# Mutating an antibody against an archaeal DUF4430 protein

The target is a DUF4430 domain-containing protein from a Hadesarchaea archaeon.

Target sequence: MIVAIAAAAAYQLGYTFGATEQIAGSVSICIIDIGTEENTVLKDENVKISEKTSVFKMLQRIADVEYQEYPGVGVYVTSIDNKAATESKWWIYQVNGVYPNVAADKYIVTDGDNIVWKYTSEWPTF

Starting antibody Fv, numbered sequentially along each chain: VH: QVQLVQSGAEVKKPGSSVKVSCKASGYNFAKYYLNWVRQAPGQGLEWMGRVLLYYGITDYAEKFKKRVTITADKSTSTAYMELSSLRSEDTAVYYCARLFDVKTGKGYWGQGTLVTVSS VL: EIVLTQSPDFQSVTPKEKVTITCSANSAVDEMYWYQQKPDQSPKLWVHGTSNLASGVPSRFSGSGSGTDFTLTINSLEAEDAATYYCHHSRIPTATFGGGTKVEIK

This is the structural model for those sequences.
Amino acid sequence: MIVAIAAAAAYQLGYTFGATEQIAGSVSICIIDIGTEENTVLKDENVKISEKTSVFKMLQRIADVEYQEYPGVGVYVTSIDNKAATESKWWIYQVNGVYPNVAADKYIVTDGDNIVWKYTSEWPTF
Amino acid sequence: QVQLVQSGAEVKKPGSSVKVSCKASGYNFAKYYLNWVRQAPGQGLEWMGRVLLYYGITDYAEKFKKRVTITADKSTSTAYMELSSLRSEDTAVYYCARLFDVKTGKGYWGQGTLVTVSS
Amino acid sequence: EIVLTQSPDFQSVTPKEKVTITCSANSAVDEMYWYQQKPDQSPKLWVHGTSNLASGVPSRFSGSGSGTDFTLTINSLEAEDAATYYCHHSRIPTATFGGGTKVEIK
């Protein structure tokens, strides 16, 4: 009962006033190649956010990204820095330790998000 | 263990369509790509497309993109490949396949379905 | 789209001799797969990840290569190795096979 009021107030303050204000914050983005014996960190960056943006847009700011649009699904990332997705190894992303159920272009980041892109041969437990 | 069992041979007229089925067992059907590959008599393997049901992803080879529809039914663990506007050069054996399973180091192929297109 | 060109189209080889099959891609790829197919049978995975033999594949087979050029080798041909061999590469959203190399016993 009481919790919903705080969420509504935060939303109204952010967007009612927001034509002149920008979202301030930062996210961490880690890009990892998952190997059979060891993982390799390819990039690890903190990136400032100044406006509403997606996981996909944030990735594009720090890497050379190729992608395929699938109708009804969204953007599927097919290459990061010339490391291409195949049927045997592909790109997935995680936010704050959780695998989202939406495409990267549909996930809107918030301040303090920890984003991890994994080049992997294993789907997470679906 | 993993099995892919396809529908039987078909004889079709030019201009018609064919729908080949592939029933999977022994694994979680929705979580892995299922590919369609054809082979005309005396010719090589030709990749047509694939489906990953869990994300609703379907990929098509450019050559077949306008004539092929690949679908899957999770409840029956069955994939379908429908090829329309058939021509005589579509006479081939059509395979469904999991081309590579990283856990077992194996590939899994259906037995093949002969589709003959003749007037 | 990746195009794979295999060479030779066929070869007839004396038993116990070495067989070399090449697969060239029109742009660099990170790994190559190989399939064996005998007449009237479905193809079988033979090599994955460029150099890893599939389950049950004899050690006389080896795969190698990088970039655009990949090789399947049979160090000492046995009668049961007579088959057609296909290279394969998969990239999202497409995949492809080479044209095949038929190997016969002379």

The structures and binding effects described here are all computed predictions, not measurements.

Trial 1. Heavy Tyr55 rests against target Trp123, while heavy Asp59, also in CDR-H2, hydrogen-bonds to target Tyr70. What do heavy Y55L and D59S do together? Prediction: The pair is severely damaging, and the starting design remains the incumbent, the best so far. The model cannot place the antibody reliably. Losing an aromatic ring, a carboxylate or both could be responsible.

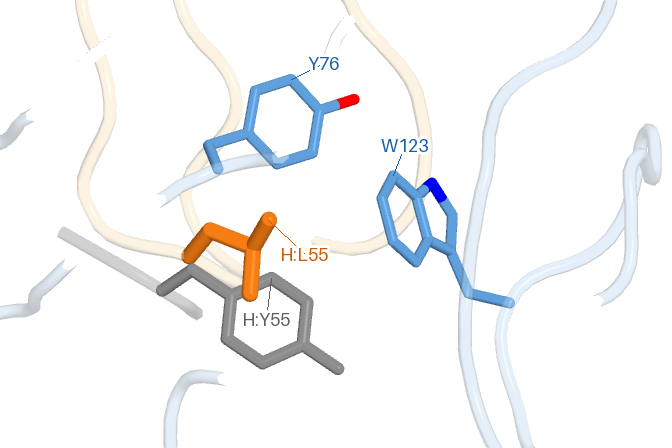
Heavy Y55L beside target Tyr76 and Trp123, with the old side chain gray, the new one orange and target residues blue. These views use one predicted model apiece and draw its polar contacts as dashes; the description keeps to bonds found in a majority of the models.

Trial 2. Heavy Gly56 in CDR-H2 only grazes target Val73. Does adding a side chain through G56Q matter? Prediction: The mutation is neutral and is not kept. Glutamine still just brushes Val73. Elsewhere, heavy Lys31 gains contact with target Trp123 and light Glu31 loses its hydrogen bond to target Ser88, changes that may offset each other.

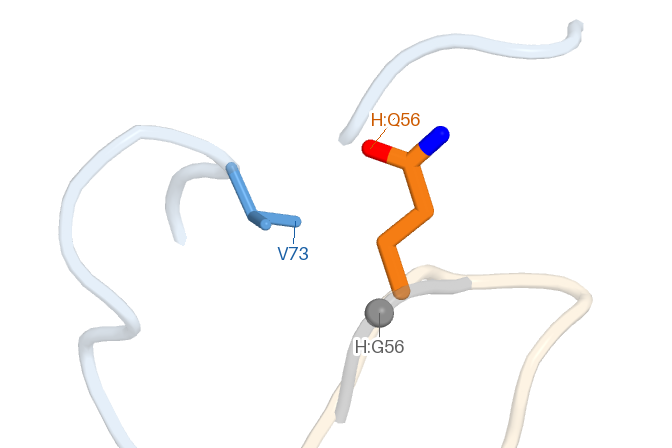
Heavy G56Q beside target Val73.

Trial 3. Light Arg91 in CDR-L3 lies against target Ala84. How does the hydrophobic replacement R91I fare? Prediction: The variant is less likely to bind, by the model, so the incumbent stays. Isoleucine also meets Ala84, so the contacts do not explain the decline. A branched, nonpolar side chain may simply suit this spot less well.

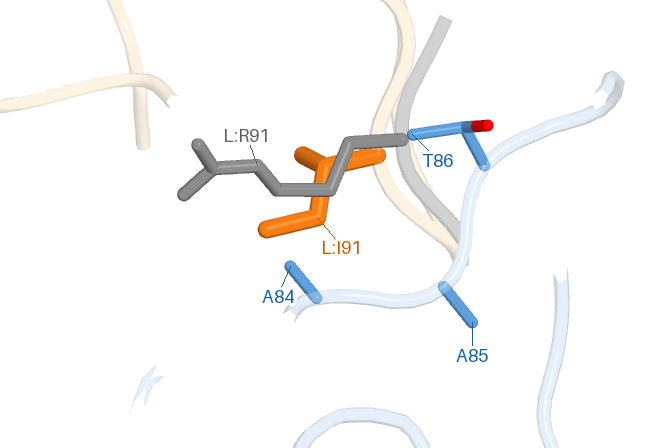
Light R91I with target Ala84, Ala85 and Thr86.

Trial 4. Heavy Tyr54 in CDR-H2 leans on target Phe126. What follows from Y54K? Prediction: Lysine is strongly deleterious and is discarded. No dependable complex emerges, perhaps because a flexible, charged chain cannot reproduce the packing of a flat ring.

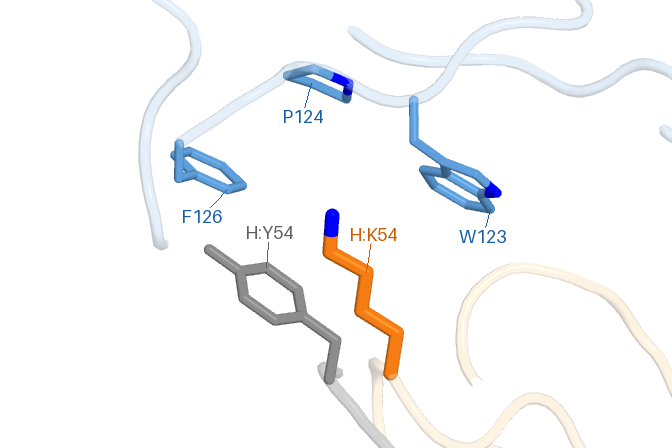
Heavy Y54K near target Trp123, Pro124 and Phe126.

Trial 5. Heavy Asp59 hydrogen-bonds to target Tyr70, and light Glu31 in CDR-L1 to target Ser88. What if heavy D59S and light E31D shorten both? Prediction: Binding becomes far less likely, by the model, and neither mutation is kept. The new contacts are uncertain. Shorter side chains may fail to reach their partners, and suspicion falls on D59S, shared with trial 1, although neither trial isolates it.

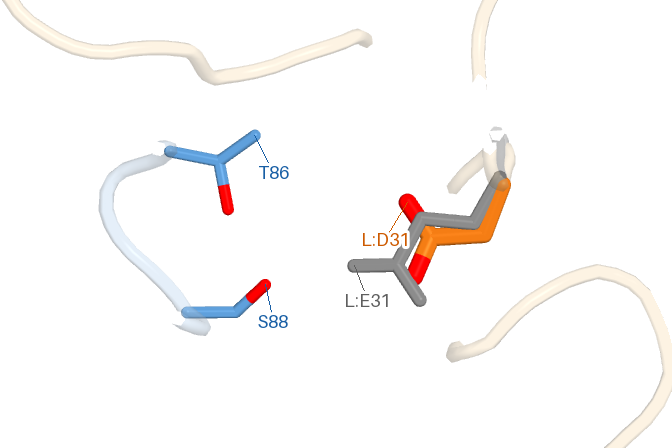
Light E31D, overlaid on the incumbent's pose, with target Thr86 and Ser88.

Trial 6. Light Arg91 contacts target Ala84, while light Ile92 sits against target Tyr76 and Thr78 and shares a backbone hydrogen bond with target Ala85. What comes of light R91K with I92T? Prediction: The combination is highly advantageous and becomes the incumbent. Lys91 has no steady partner, and Thr92 meets target Gln68 and Thr78. Heavy Lys31, Tyr32 and Leu52 gain contacts with target Trp123, Trp90 and Tyr76, respectively. Meanwhile, heavy Leu52 leaves target Trp123, heavy Tyr54 leaves target Phe126, and light Tyr33 loses its hydrogen bond to target Ser88. Such scattered changes suggest that the whole antibody settles differently, though this trial cannot say which mutation drives it.

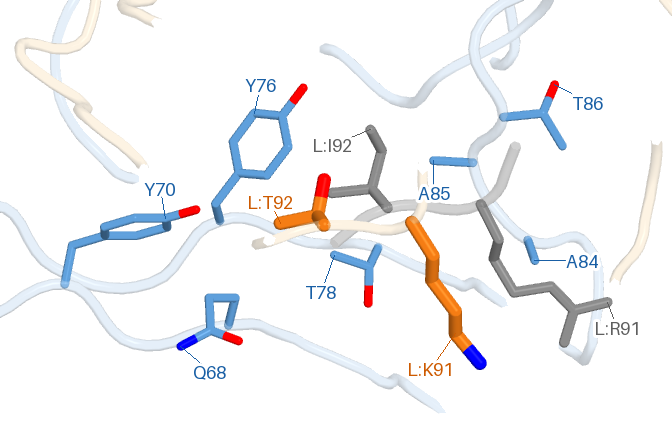
Light R91K and I92T with target residues including Gln68, Tyr76, Thr78 and Ala84.

Trial 7. Heavy Tyr55 now nestles among target Tyr76, Asn101, Val102 and Trp123, and light Thr92 touches target Gln68 and Thr78. How do heavy Y55L and light T92K perform? Prediction: They are very damaging, and the incumbent holds. The model finds no convincing arrangement. Leucine may underfill the tyrosine's space, or lysine may bring a charge into close packing where it has no partner.

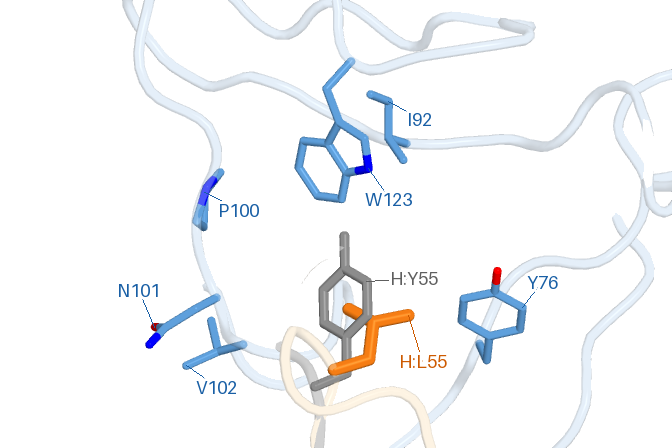
Heavy Y55L, overlaid on the incumbent's pose, near target Tyr76, Asn101, Val102 and Trp123.

Trial 8. Heavy Asp59 both touches and hydrogen-bonds to target Tyr70. What does D59N do alone? Prediction: It is sharply deleterious and is dropped. There is no trustworthy structure to inspect, but asparagine is nearly the size of aspartate, so the charge or hydrogen-bonding pattern of the carboxylate probably matters.

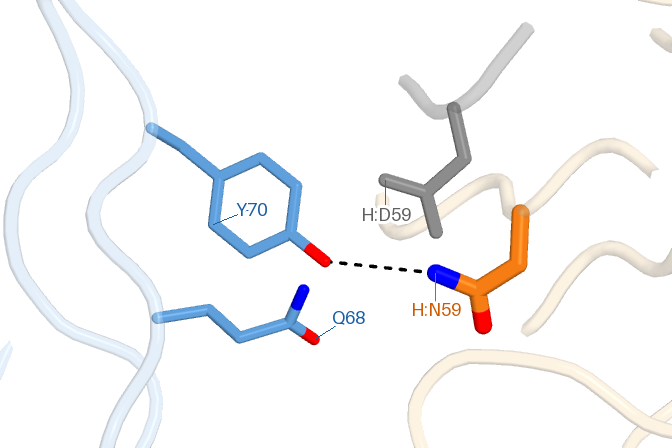
Heavy D59N with target Gln68 and Tyr70.

Trial 9. Heavy Leu99 in CDR-H3 makes glancing contact with target Glu87. What is the effect of L99P? Prediction: By the model, this variant is much less likely to bind, and leucine stays. The binding mode is unresolved. Proline restricts the backbone and removes its amide hydrogen, which could distort the loop.

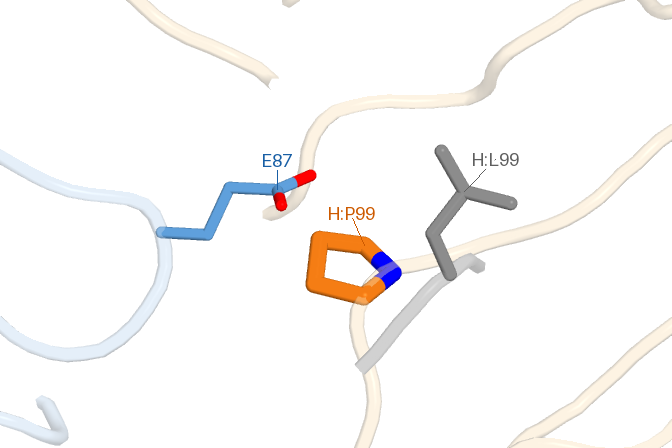
Heavy L99P, overlaid on the incumbent's pose, beside target Glu87.

Trial 10. Light Thr92 rests on target Gln68 and Thr78. What happens when T92I restores the original residue? Prediction: The reversal is beneficial and is carried forward. Isoleucine keeps both contacts and adds target Tyr76, plausibly through its larger nonpolar surface, and light Tyr33 regains its hydrogen bond to target Ser88. This incumbent differs from the start only by light R91K, so the lysine earns the credit for the gain so far, although direct contacts do not explain why.

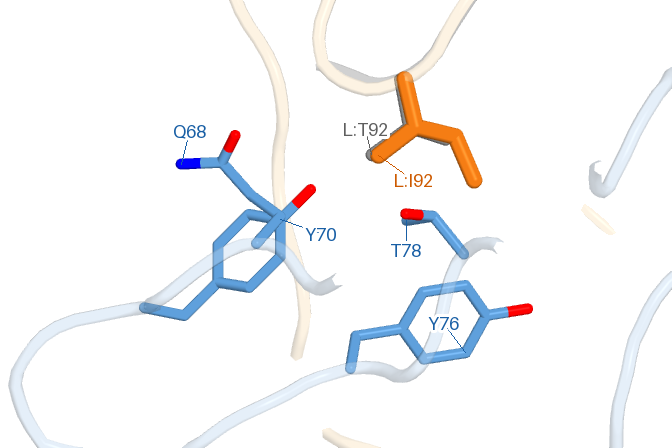
Light T92I among target Gln68, Tyr70, Tyr76 and Thr78.

Trial 11. Heavy Tyr33 in CDR-H1 skims target Tyr76, and heavy Leu99 scarcely reaches target Glu87. What do heavy Y33F and L99F bring? Prediction: Together they are advantageous, giving a new incumbent. Phe33 still only skims Tyr76, but Phe99 now presses against Glu87, as does light His88. Heavy Tyr32 also gains a hydrogen bond to the backbone of target Trp123. Closer packing around Glu87 is a plausible reason, though neither mutation is tested alone.

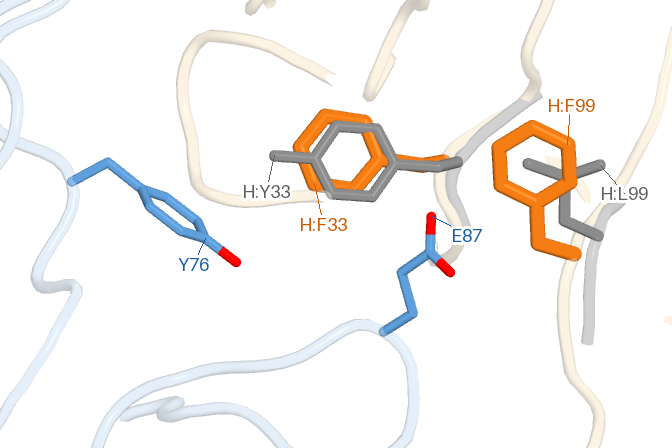
Heavy Y33F and L99F with target Tyr76 and Glu87.

Trial 12. Light Asp30 in CDR-L1 brushes target Ala84, Ala85 and Thr86, while light Pro93 in CDR-L3 sits against target Gln68. Where do light D30H and P93A lead? Prediction: The pair is strongly damaging and is set aside. His30 makes no lasting contact, Ala93 merely grazes target Tyr70, and light His88 loses its packing against target Glu87. Removing proline may loosen CDR-L3, but the histidine could also contribute.

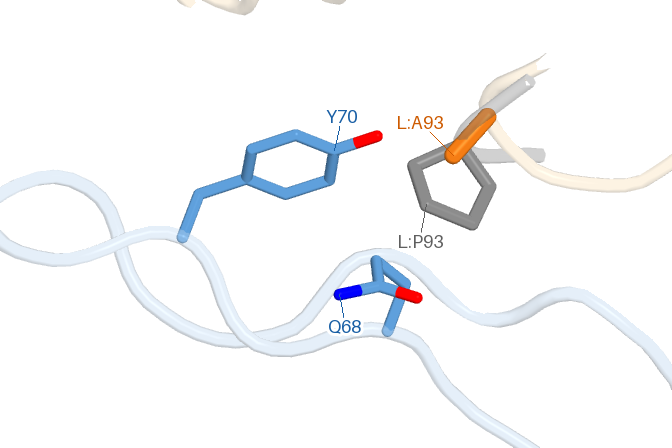
Light P93A near target Gln68 and Tyr70.

Trial 13. Heavy Asp59 still touches and hydrogen-bonds to target Tyr70. How does D59N behave in the present incumbent? Prediction: It is again highly deleterious, so aspartate remains. Asparagine keeps the hydrogen bond but not the packing. Heavy Arg50 gains a salt bridge to target Glu87, which loses its packing with light Tyr33 and His88 and its hydrogen bond to the latter. Removing the negative charge may therefore disturb the polar network well beyond Tyr70.

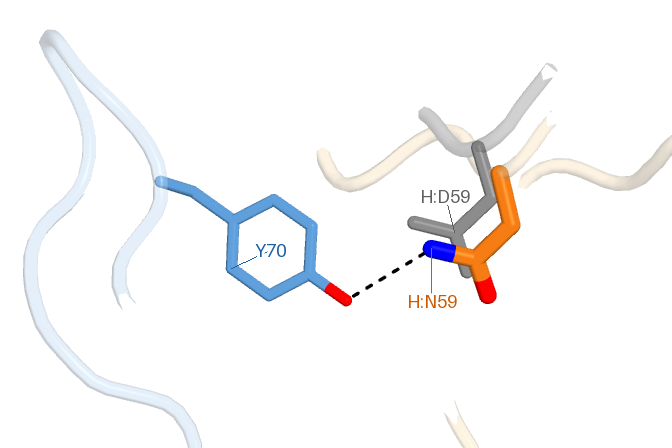
Heavy D59N beside target Tyr70.

Trial 14. Heavy Tyr55 lies against target Tyr76, Asn101 and Val102, and heavy Asp59 engages target Tyr70. What about heavy Y55K with D59H? Prediction: The model rates binding far less likely, and the incumbent stands. No reliable placement is found. The pair removes the same ring and carboxylate as trial 1, and either loss could contribute.

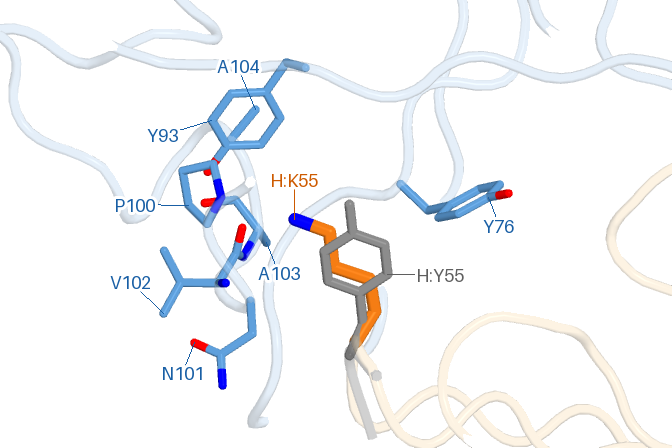
Heavy Y55K, overlaid on the incumbent's pose, near target Tyr76, Pro100, Asn101 and Val102.

Trial 15. Light His88 and Ser90 in CDR-L3 both contact target Glu87, the histidine also forming a hydrogen bond. What changes with light H88K and S90Y? Prediction: The pair is tolerated without a clear gain and is not adopted. Lys88 forms a salt bridge with Glu87, and Tyr90 spreads across target Ala85, Thr86 and Glu87. Light Tyr33 switches a hydrogen bond from the backbone of target Ser88 to that of Glu87. Hydrogen bonds from heavy Tyr32 to target Trp123 and from light Glu31 to target Thr86 disappear, possibly cancelling the gains.

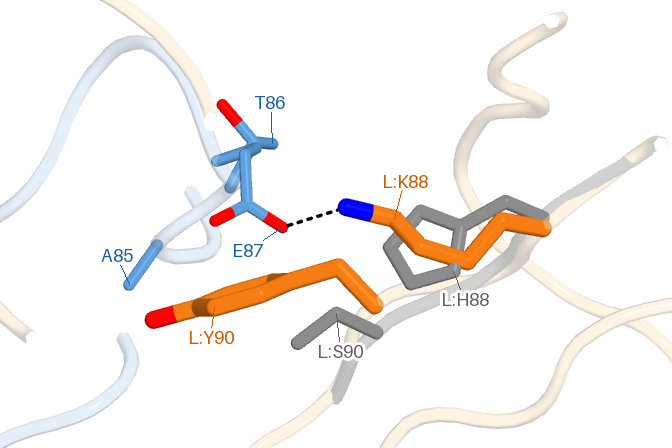
Light H88K and S90Y with target Ala85, Thr86 and Glu87.

The best design overall comes from trial 11. It carries light R91K, heavy Y33F and heavy L99F, and is predicted to be far more likely to bind than the start, with a confidently modelled interface.

Final sequence: VH: QVQLVQSGAEVKKPGSSVKVSCKASGYNFAKYFLNWVRQAPGQGLEWMGRVLLYYGITDYAEKFKKRVTITADKSTSTAYMELSSLRSEDTAVYYCARFFDVKTGKGYWGQGTLVTVSS VL: EIVLTQSPDFQSVTPKEKVTITCSANSAVDEMYWYQQKPDQSPKLWVHGTSNLASGVPSRFSGSGSGTDFTLTINSLEAEDAATYYCHHSKIPTATFGGGTKVEIK

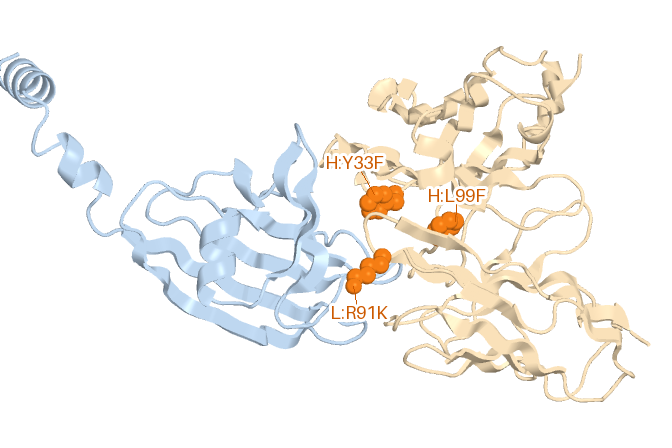
The final complex, with the target pale blue, the antibody pale orange and side chains that differ from the start as orange spheres.

What does this target want? The predictions favor aromatic and nonpolar heavy-chain residues against its rings: Tyr32 on target Trp90 and Trp123, Tyr54 on target Pro100 and Trp123, and Leu52, Tyr55 and Ile57 on target Tyr76. Beside target Tyr70, they favor aspartate at heavy 59. In CDR-H3, heavy Phe100 meets target Ser88, and heavy Lys103 forms a salt bridge with target Glu122.

Along the target loop from Thr86 to Ser88, the predictions favor packing from heavy Phe99, introduced together with heavy Phe33, plus hydrogen bonds from light Glu31, Tyr33 and His88. They prefer lysine to arginine or isoleucine at light 91, and isoleucine to threonine at light 92, where the side chain covers target Gln68, Tyr76 and Thr78.

The clearest mutations to avoid, by the model, are heavy D59N, Y54K and L99P. Replacing heavy Tyr55 or light Pro93 also looks risky, although that evidence comes only from paired mutations.